# Side-chain replacements in a nanobody against ribonuclease VapC

The target is the bacterial ribonuclease VapC: MFIETSVVIAVLAGEEDAADWSRRIGQASIRITSPLVVLEAAMRLSSKLVVEPLFAEKAIEEFLREAEIEVVPIEIGDAKLAIQAFSNYGKGRGHPAQLNLADCLSYASAKSRGMPLLYKGKDFSHTDLA

The starting nanobody, numbered sequentially along its chain: QVQLVESGGGLVQAGGSLRLSCAASGYTSGIFFNGWYRQAPGKERELVAGIIVRDGLPYYADSVKGRFTISRDNAKNTVYLQMNSLKPEDTAVYYCAALGFRGGQGSYWGQGTQVTVSS

Here is the predicted structure of the unmutated complex.
Amino acid sequence: MFIETSVVIAVLAGEEDAADWSRRIGQASIRITSPLVVLEAAMRLSSKLVVEPLFAEKAIEEFLREAEIEVVPIEIGDAKLAIQAFSNYGKGRGHPAQLNLADCLSYASAKSRGMPLLYKGKDFSHTDLA
Amino acid sequence: QVQLVESGGGLVQAGGSLRLSCAASGYTSGIFFNGWYRQAPGKERELVAGIIVRDGLPYYADSVKGRFTISRDNAKNTVYLQMNSLKPEDTAVYYCAALGFRGGQGSYWGQGTQVTVSS
Repeated sequence: MFIETSVVIAVLAGEEDAADWSRRIGQASIRITSPLVVLEAAMRLSSKLVVEPLFAEKAIEEFLREAEIEVVPIEIGDAKLAIQAFSNYGKGRGHPAQLNLADCLSYASAKSRGMPLLYKGKDFSHTDLA
Repeated sequence: QVQLVESGGGLVQAGGSLRLSCAASGYTSGIFFNGWYRQAPGKERELVAGIIVRDGLPYYADSVKGRFTISRDNAKNTVYLQMNSLKPEDTAVYYCAALGFRGGQGSYWGQGTQVTVSS
């Protein structure tokens, strides 16, 4: 299962549904994310909680370690799949999905590995990974 | 399960001090973060102070920097918030939280303790 930024934020920001997301992560036998998710989560957490990005990074590192989530590399094949995702679902492409840069790469990382995507909200609900 | 029990709230005059305690019991392995949040009437809950369990790295909201200190007693599984130079703006219900990941558990919250700062 690929753990997407919105789920990382839900857990670490202490959102009302944090316990449910943590339980769903724990039910997966294989748990991965990408370096771009780590960066996006640090940026969004630092803004949301008004903390320094390096403190947000430390909190994310502790979460990934405790949850046994592996950070897998972004590879050139992921770029190709991300471009296809942008073409099909990208923001401004007339599709309900409205995927941004990070969404396209998270889609690609999950797709290239044949993994389901764990996400919060509607970002991916109109894609073939829903 | 982890249970959090808060104590130390109450009424204090502006400029005074209070020390909040949050004792954790139950299955506490895998807790990686402790936080103190507060919620005043009609306002959203906000993170006031946090601490990374493994290395003791603290965080403080700008509104409390220099006045509040978070600390943790690892032997007692207890986190503290020392609140000095209290202001009427600090009046809120204070909640202890623990973030952990083990067996599908996510976050744990205390019942809240009222802090009231009179002018």

All structures and binding effects described here are model predictions, not experimental measurements.

## F33->V + Q105->E

The starting nanobody serves as the first reference. Its F33, in CDR1, rests against target F55, while Q105, in CDR3, grazes target S22.

With both replacements, predicted affinity increases, and the candidate becomes the reference. V33 sits against target A59 instead of F55, and E105 only brushes A19 and S22. A smaller side chain at 33 may fit this helix better, though the paired replacements share the credit.

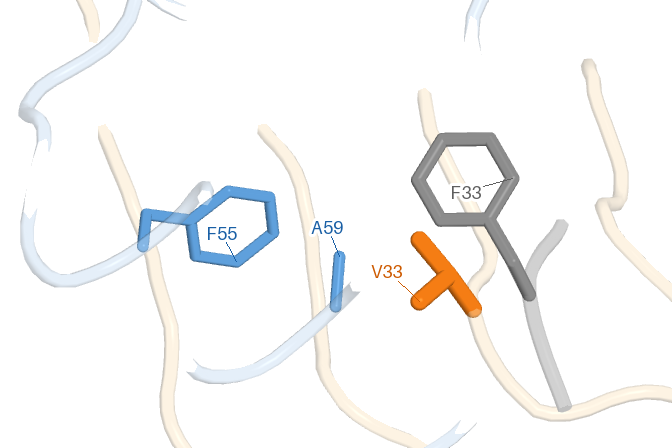
F33->V beside target F55 and A59, with the old side chain in gray, the new one in orange and the target in blue. Only one of the repeated predictions is pictured each time, with dashes for its possible hydrogen bonds; the text goes by what most predictions agree on, which may be fewer bonds.

## E105->D

Binder E105 lies at the rim of the interface, just reaching target A19 and S22.

Shortening it leaves predicted affinity essentially unchanged, so E105 stays. D105 keeps the charge and the same faint contacts, suggesting that length matters little here.

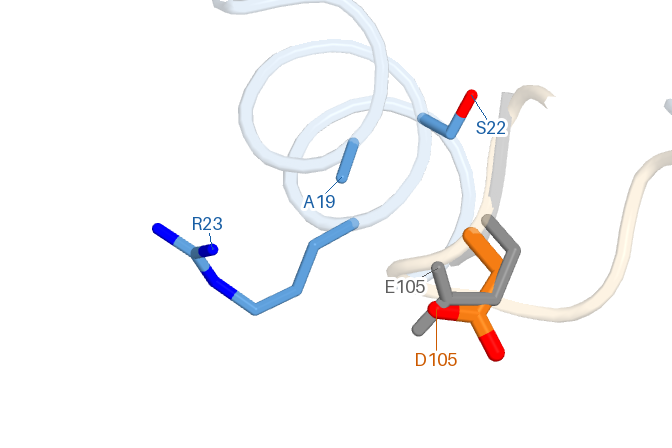
E105->D near target A19, S22 and R23.

## R54->S

In CDR2, R54 leans on target E62 and R65, bringing its positive charge close to that of R65.

The serine candidate is expected to be a weaker binder and is dropped. S54 removes the like-charge pairing and hydrogen-bonds to target E62, but no longer reaches R65. Arginine's long side chain and attraction to E62 probably outweigh the repulsion.

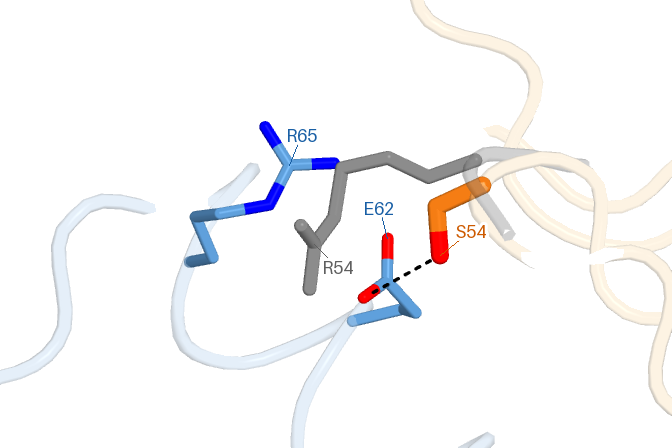
R54->S beside target E62 and R65.

## L99->I + G106->I

Both positions lie in CDR3. L99 contacts target L12, and G106 skims target V11, A18, A19 and S22.

Predicted affinity holds steady, and neither replacement is kept. I99 preserves the L12 contact, while I106 settles against target V11, A18 and S22. There is evidently room at 106, but filling it brings no net gain in this pair.

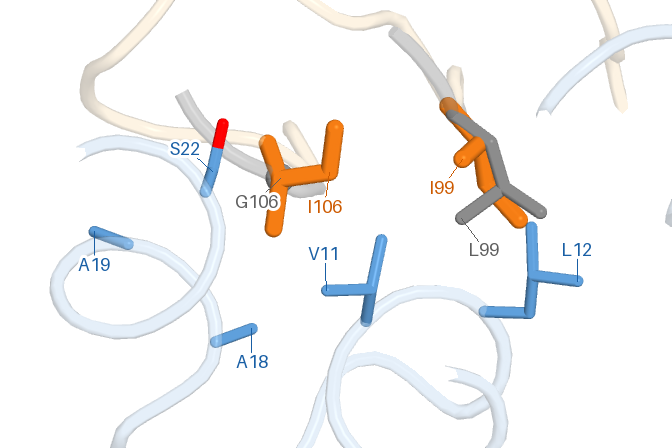
L99->I + G106->I with target V11, L12, A18, A19 and S22.

## R54->Y + G104->Q

Binder R54 lies against target E62 and R65, while G104 in CDR3 passes lightly by target A19, S22 and R23.

This pair is predicted to diminish binding sharply and is discarded. The candidate cannot be placed reliably on the target, so there are no new contacts to interpret. Losing arginine may contribute, as with serine, but the effect of Q104 cannot be separated.

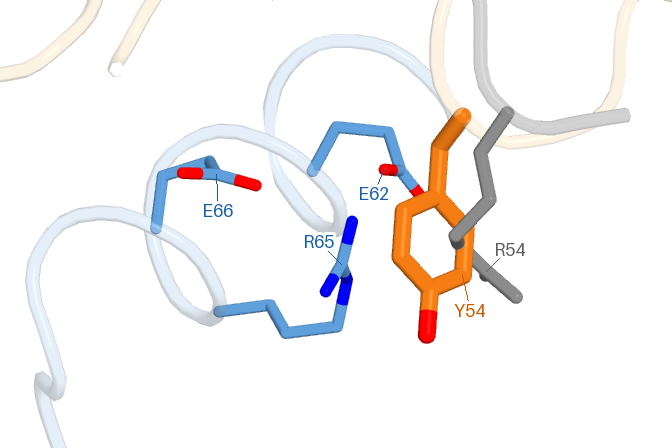
R54->Y laid onto the reference's pose, near target E62, R65 and E66.

## F32->I

The ring of F32, in CDR1, spans two target helices, touching L12 on one and E62, F63 and E66 on the other.

Predicted affinity decreases steeply, and F32 is retained. I32 still meets target E62, F63 and E66 but loses L12, and neighboring binder V33 loses target A59. Hydrophobicity alone seems insufficient: bridging these helices probably takes the reach and flat face of the ring.

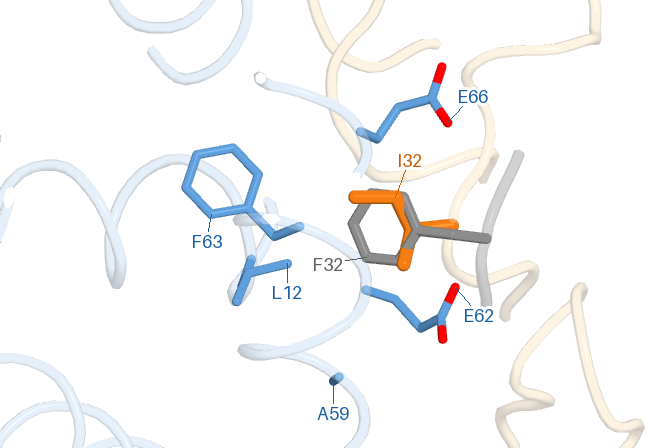
F32->I among target L12, A59, E62, F63 and E66.

## Y59->T

Binder Y59, in CDR2, hydrogen-bonds to the backbone of target V50 and lies against V51, E52 and F55.

The candidate is expected to be a much stronger binder and takes over as the reference. Of those contacts, T59 keeps only F55, while binder L57 regains target F55 and binder F101 regains G26. The contacts alone do not explain so large a gain. Possibly tyrosine crowds the target loop around V51, and threonine lets the nanobody seat better.

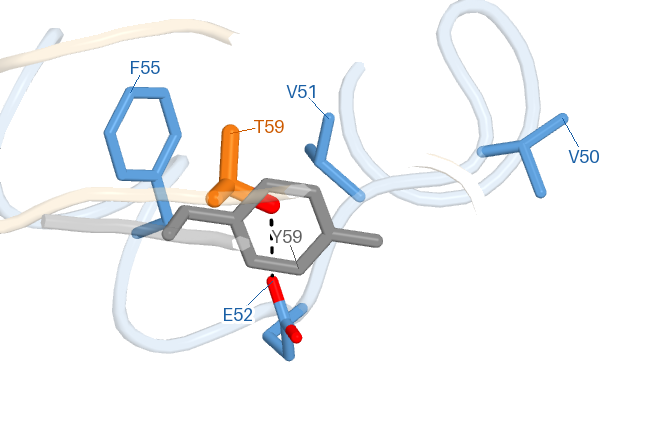
Y59->T beside target V50, V51, E52 and F55.

## L57->Q + G104->L

L57 in CDR2 covers target F55 and K58, and binder G104 lies just within reach of target A19 and R23.

Together the replacements are predicted to diminish binding, so the reference stands. Q57 only brushes target L54, F55 and K58, and L104 finds no stable partner. A polar amide may be a poor substitute for leucine against an aromatic ring and the carbon chain of lysine, although L104 could share the blame.

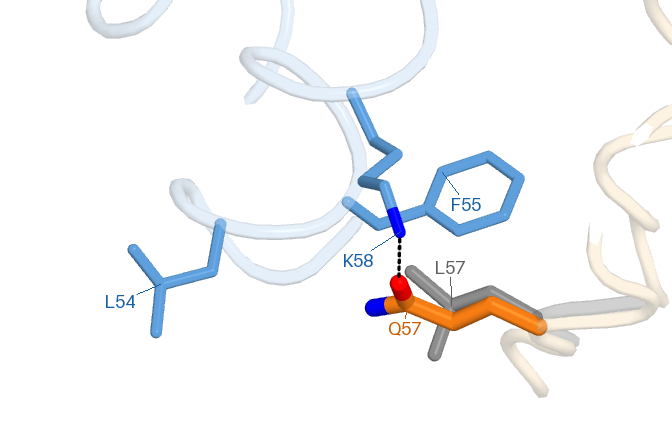
L57->Q near target L54, F55 and K58.

## G106->P

Binder G106 makes only glancing contact with target A18, A19 and S22.

Proline has no appreciable effect on predicted affinity and is not adopted here. Its ring fits against the same residues and should stiffen CDR3. As with isoleucine, closer contact at 106 appears tolerated without being rewarded.

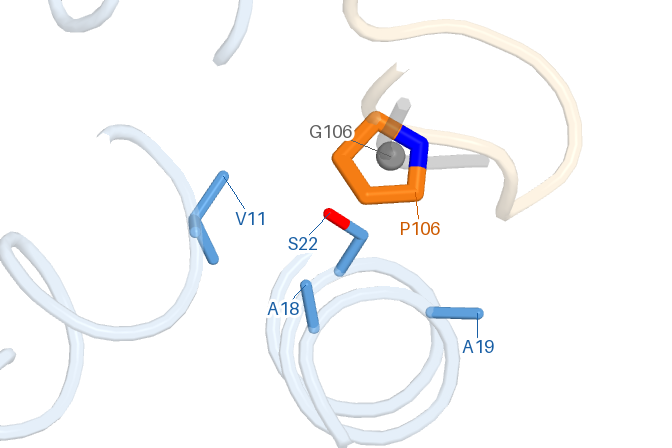
G106->P beside target V11, A18, A19 and S22.

## I52->T + F101->L

I52 in CDR2 sits against target F55, K58, A59 and E62. F101 in CDR3 lies between two target helices, contacting S22, I25 and G26 on one and F63, E66 and A67 on the other.

A far weaker binder is expected, and the pair is rejected. No trustworthy binding pose emerges. Both replacements shrink well-embedded hydrophobic side chains, which plausibly undermines the interface, but their separate costs are unknown.

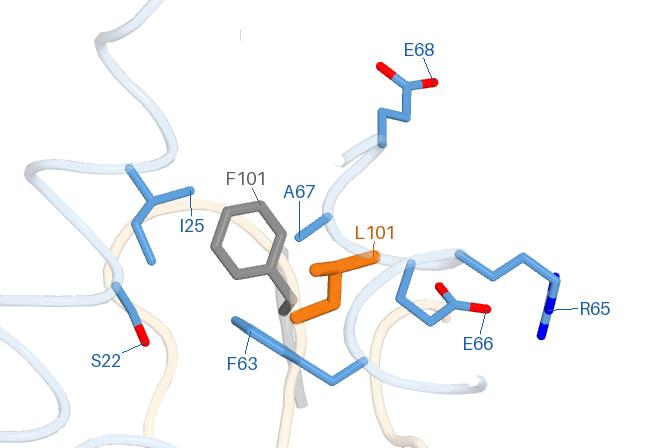
F101->L laid onto the reference's pose, among target S22, I25, F63, R65, E66, A67 and E68.

## L99->I + E105->Q

Binder L99 touches target L12, and E105 has only a faint contact with target S22.

Predicted affinity stays level, leaving the reference in place. I99 again holds L12, and the backbone of Q105 hydrogen-bonds to target S22. Charge at 105 seems unimportant, which hints that V33 drove the first candidate's predicted gain.

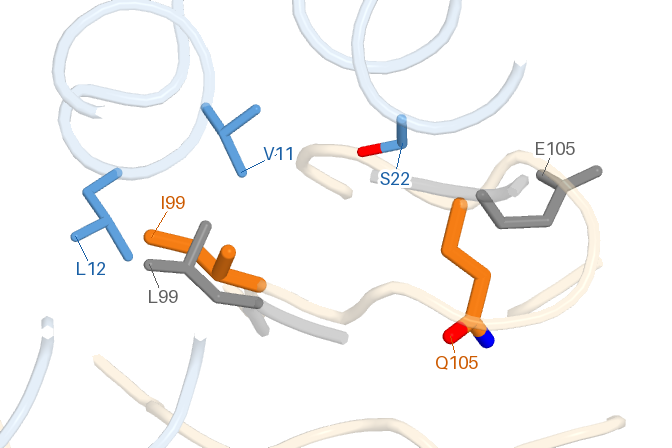
L99->I + E105->Q with target V11, L12 and S22.

## G106->P + S107->W

In CDR3, G106 skims target A18, A19 and S22, while S107 grazes target G14 and A18.

The combination is predicted to boost binding and becomes the reference. P106 nestles against target V11, A18, A19 and S22. W107 covers target L12 and G14 and hydrogen-bonds to the backbone of V11, while the backbone of binder G104 bonds to S22.

Since proline alone was neutral, tryptophan is the likely driver, perhaps helped by a stiffer loop. Its indole offers both a broad nonpolar face and an NH donor, which suits the exposed backbone near a helix end.

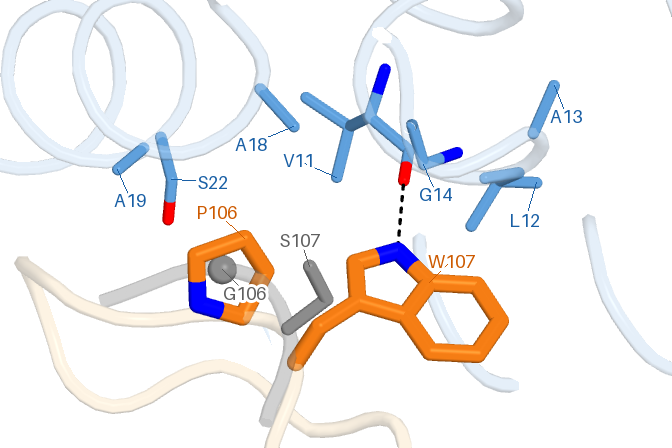
G106->P + S107->W with target V11, L12, A13, G14, A18, A19 and S22.

## L57->V + G104->L

Binder L57 rests on target F55 and K58, and G104 now has its backbone hydrogen bond to target S22.

The candidate is expected to bind about as well as the reference and is not carried forward. V57 keeps K58 but loses F55, while L104 gives up the hydrogen bond and merely brushes target A19, S22 and R23. Leucine at 104 is thus tolerable here, pointing to Q57 as the earlier problem, although the reference has since changed.

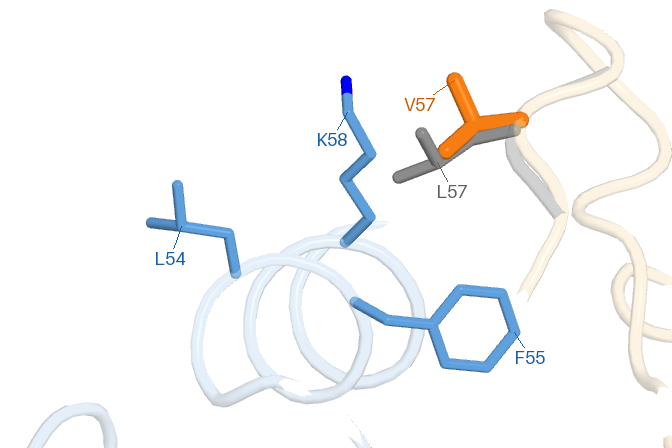
L57->V near target L54, F55 and K58.

## I52->F

Binder I52 is seated against target F55, K58 and A59.

With phenylalanine, predicted affinity decreases, so I52 remains. F52 keeps these partners and adds target E62, but its binder neighbors suffer: R54 loses its close contact with E62, L57 loses F55, and T59 loses a hydrogen bond to E52. The larger ring probably nudges CDR2 out of position.

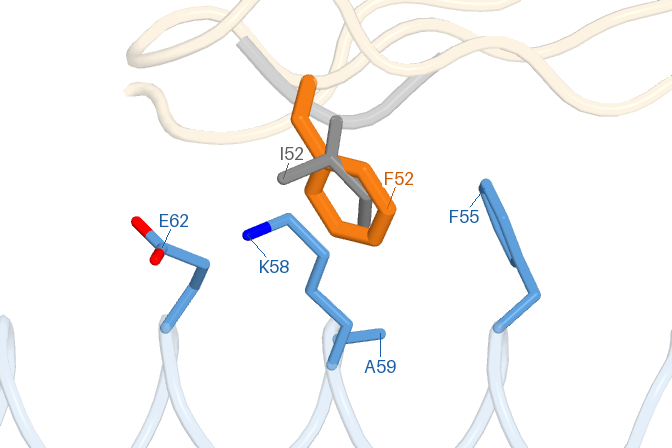
I52->F against target F55, K58, A59 and E62.

## I52->L + T59->R

Binder I52 contacts target F55, K58 and A59, while T59 touches target F55 and hydrogen-bonds to E52.

This candidate is expected to be a weaker binder and is set aside. L52 preserves isoleucine's contacts. R59 behaves much like the original tyrosine, bonding to the backbone of target V50 and lying against V51 and F55. The hydrogen bond to target E52 disappears, as does the salt bridge between E52 and binder framework residue K65. Bulk at 59 again looks unfavorable, though L52 may contribute.

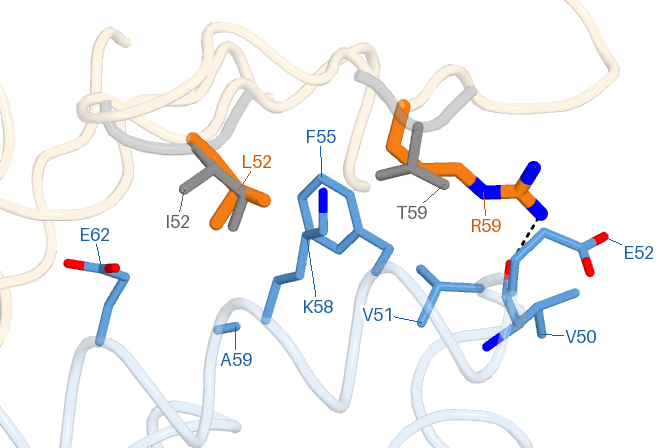
I52->L + T59->R with target V50, V51, E52, F55, K58, A59 and E62.

## The final design

The best design carries F33->V + Y59->T + Q105->E + G106->P + S107->W. It has a confidently modelled interface and is expected to be a much stronger binder than the starting nanobody.

Its sequence is: QVQLVESGGGLVQAGGSLRLSCAASGYTSGIFVNGWYRQAPGKERELVAGIIVRDGLPTYADSVKGRFTISRDNAKNTVYLQMNSLKPEDTAVYYCAALGFRGGEPWYWGQGTQVTVSS

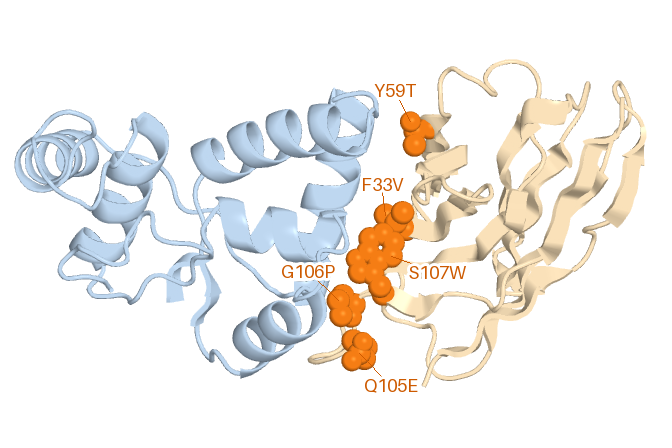
The final complex, with the target in pale blue, the binder in pale orange and side chains that differ from the start as orange spheres.

## What VapC wants from a binder

The predictions favor aromatic side chains across the target's helices: binder F32 bridging L12 and F63, F101 between I25 and F63, and W107 over L12 and G14, bonded to the V11 backbone. The evidence is most direct for F32, since the other two were changed only in pairs.

Around target F55, K58 and A59, the predictions favor modest nonpolar side chains: valine at binder position 33, isoleucine at 52, and leucine or valine at 57. Small, polar T59 suits the loop at target E52. Salt bridges complete the modelled interface, linking binder R54, D55 and K65 to target E62, K58 and E52, respectively.

Binder positions 99, 105 and 106 accept the alternatives tried. The changes to avoid are trading away the ring at 32, shortening R54 to serine, and adding bulk at 52 or 59. Polar replacements at 52 and 57 also look risky, though each was tried only alongside another replacement.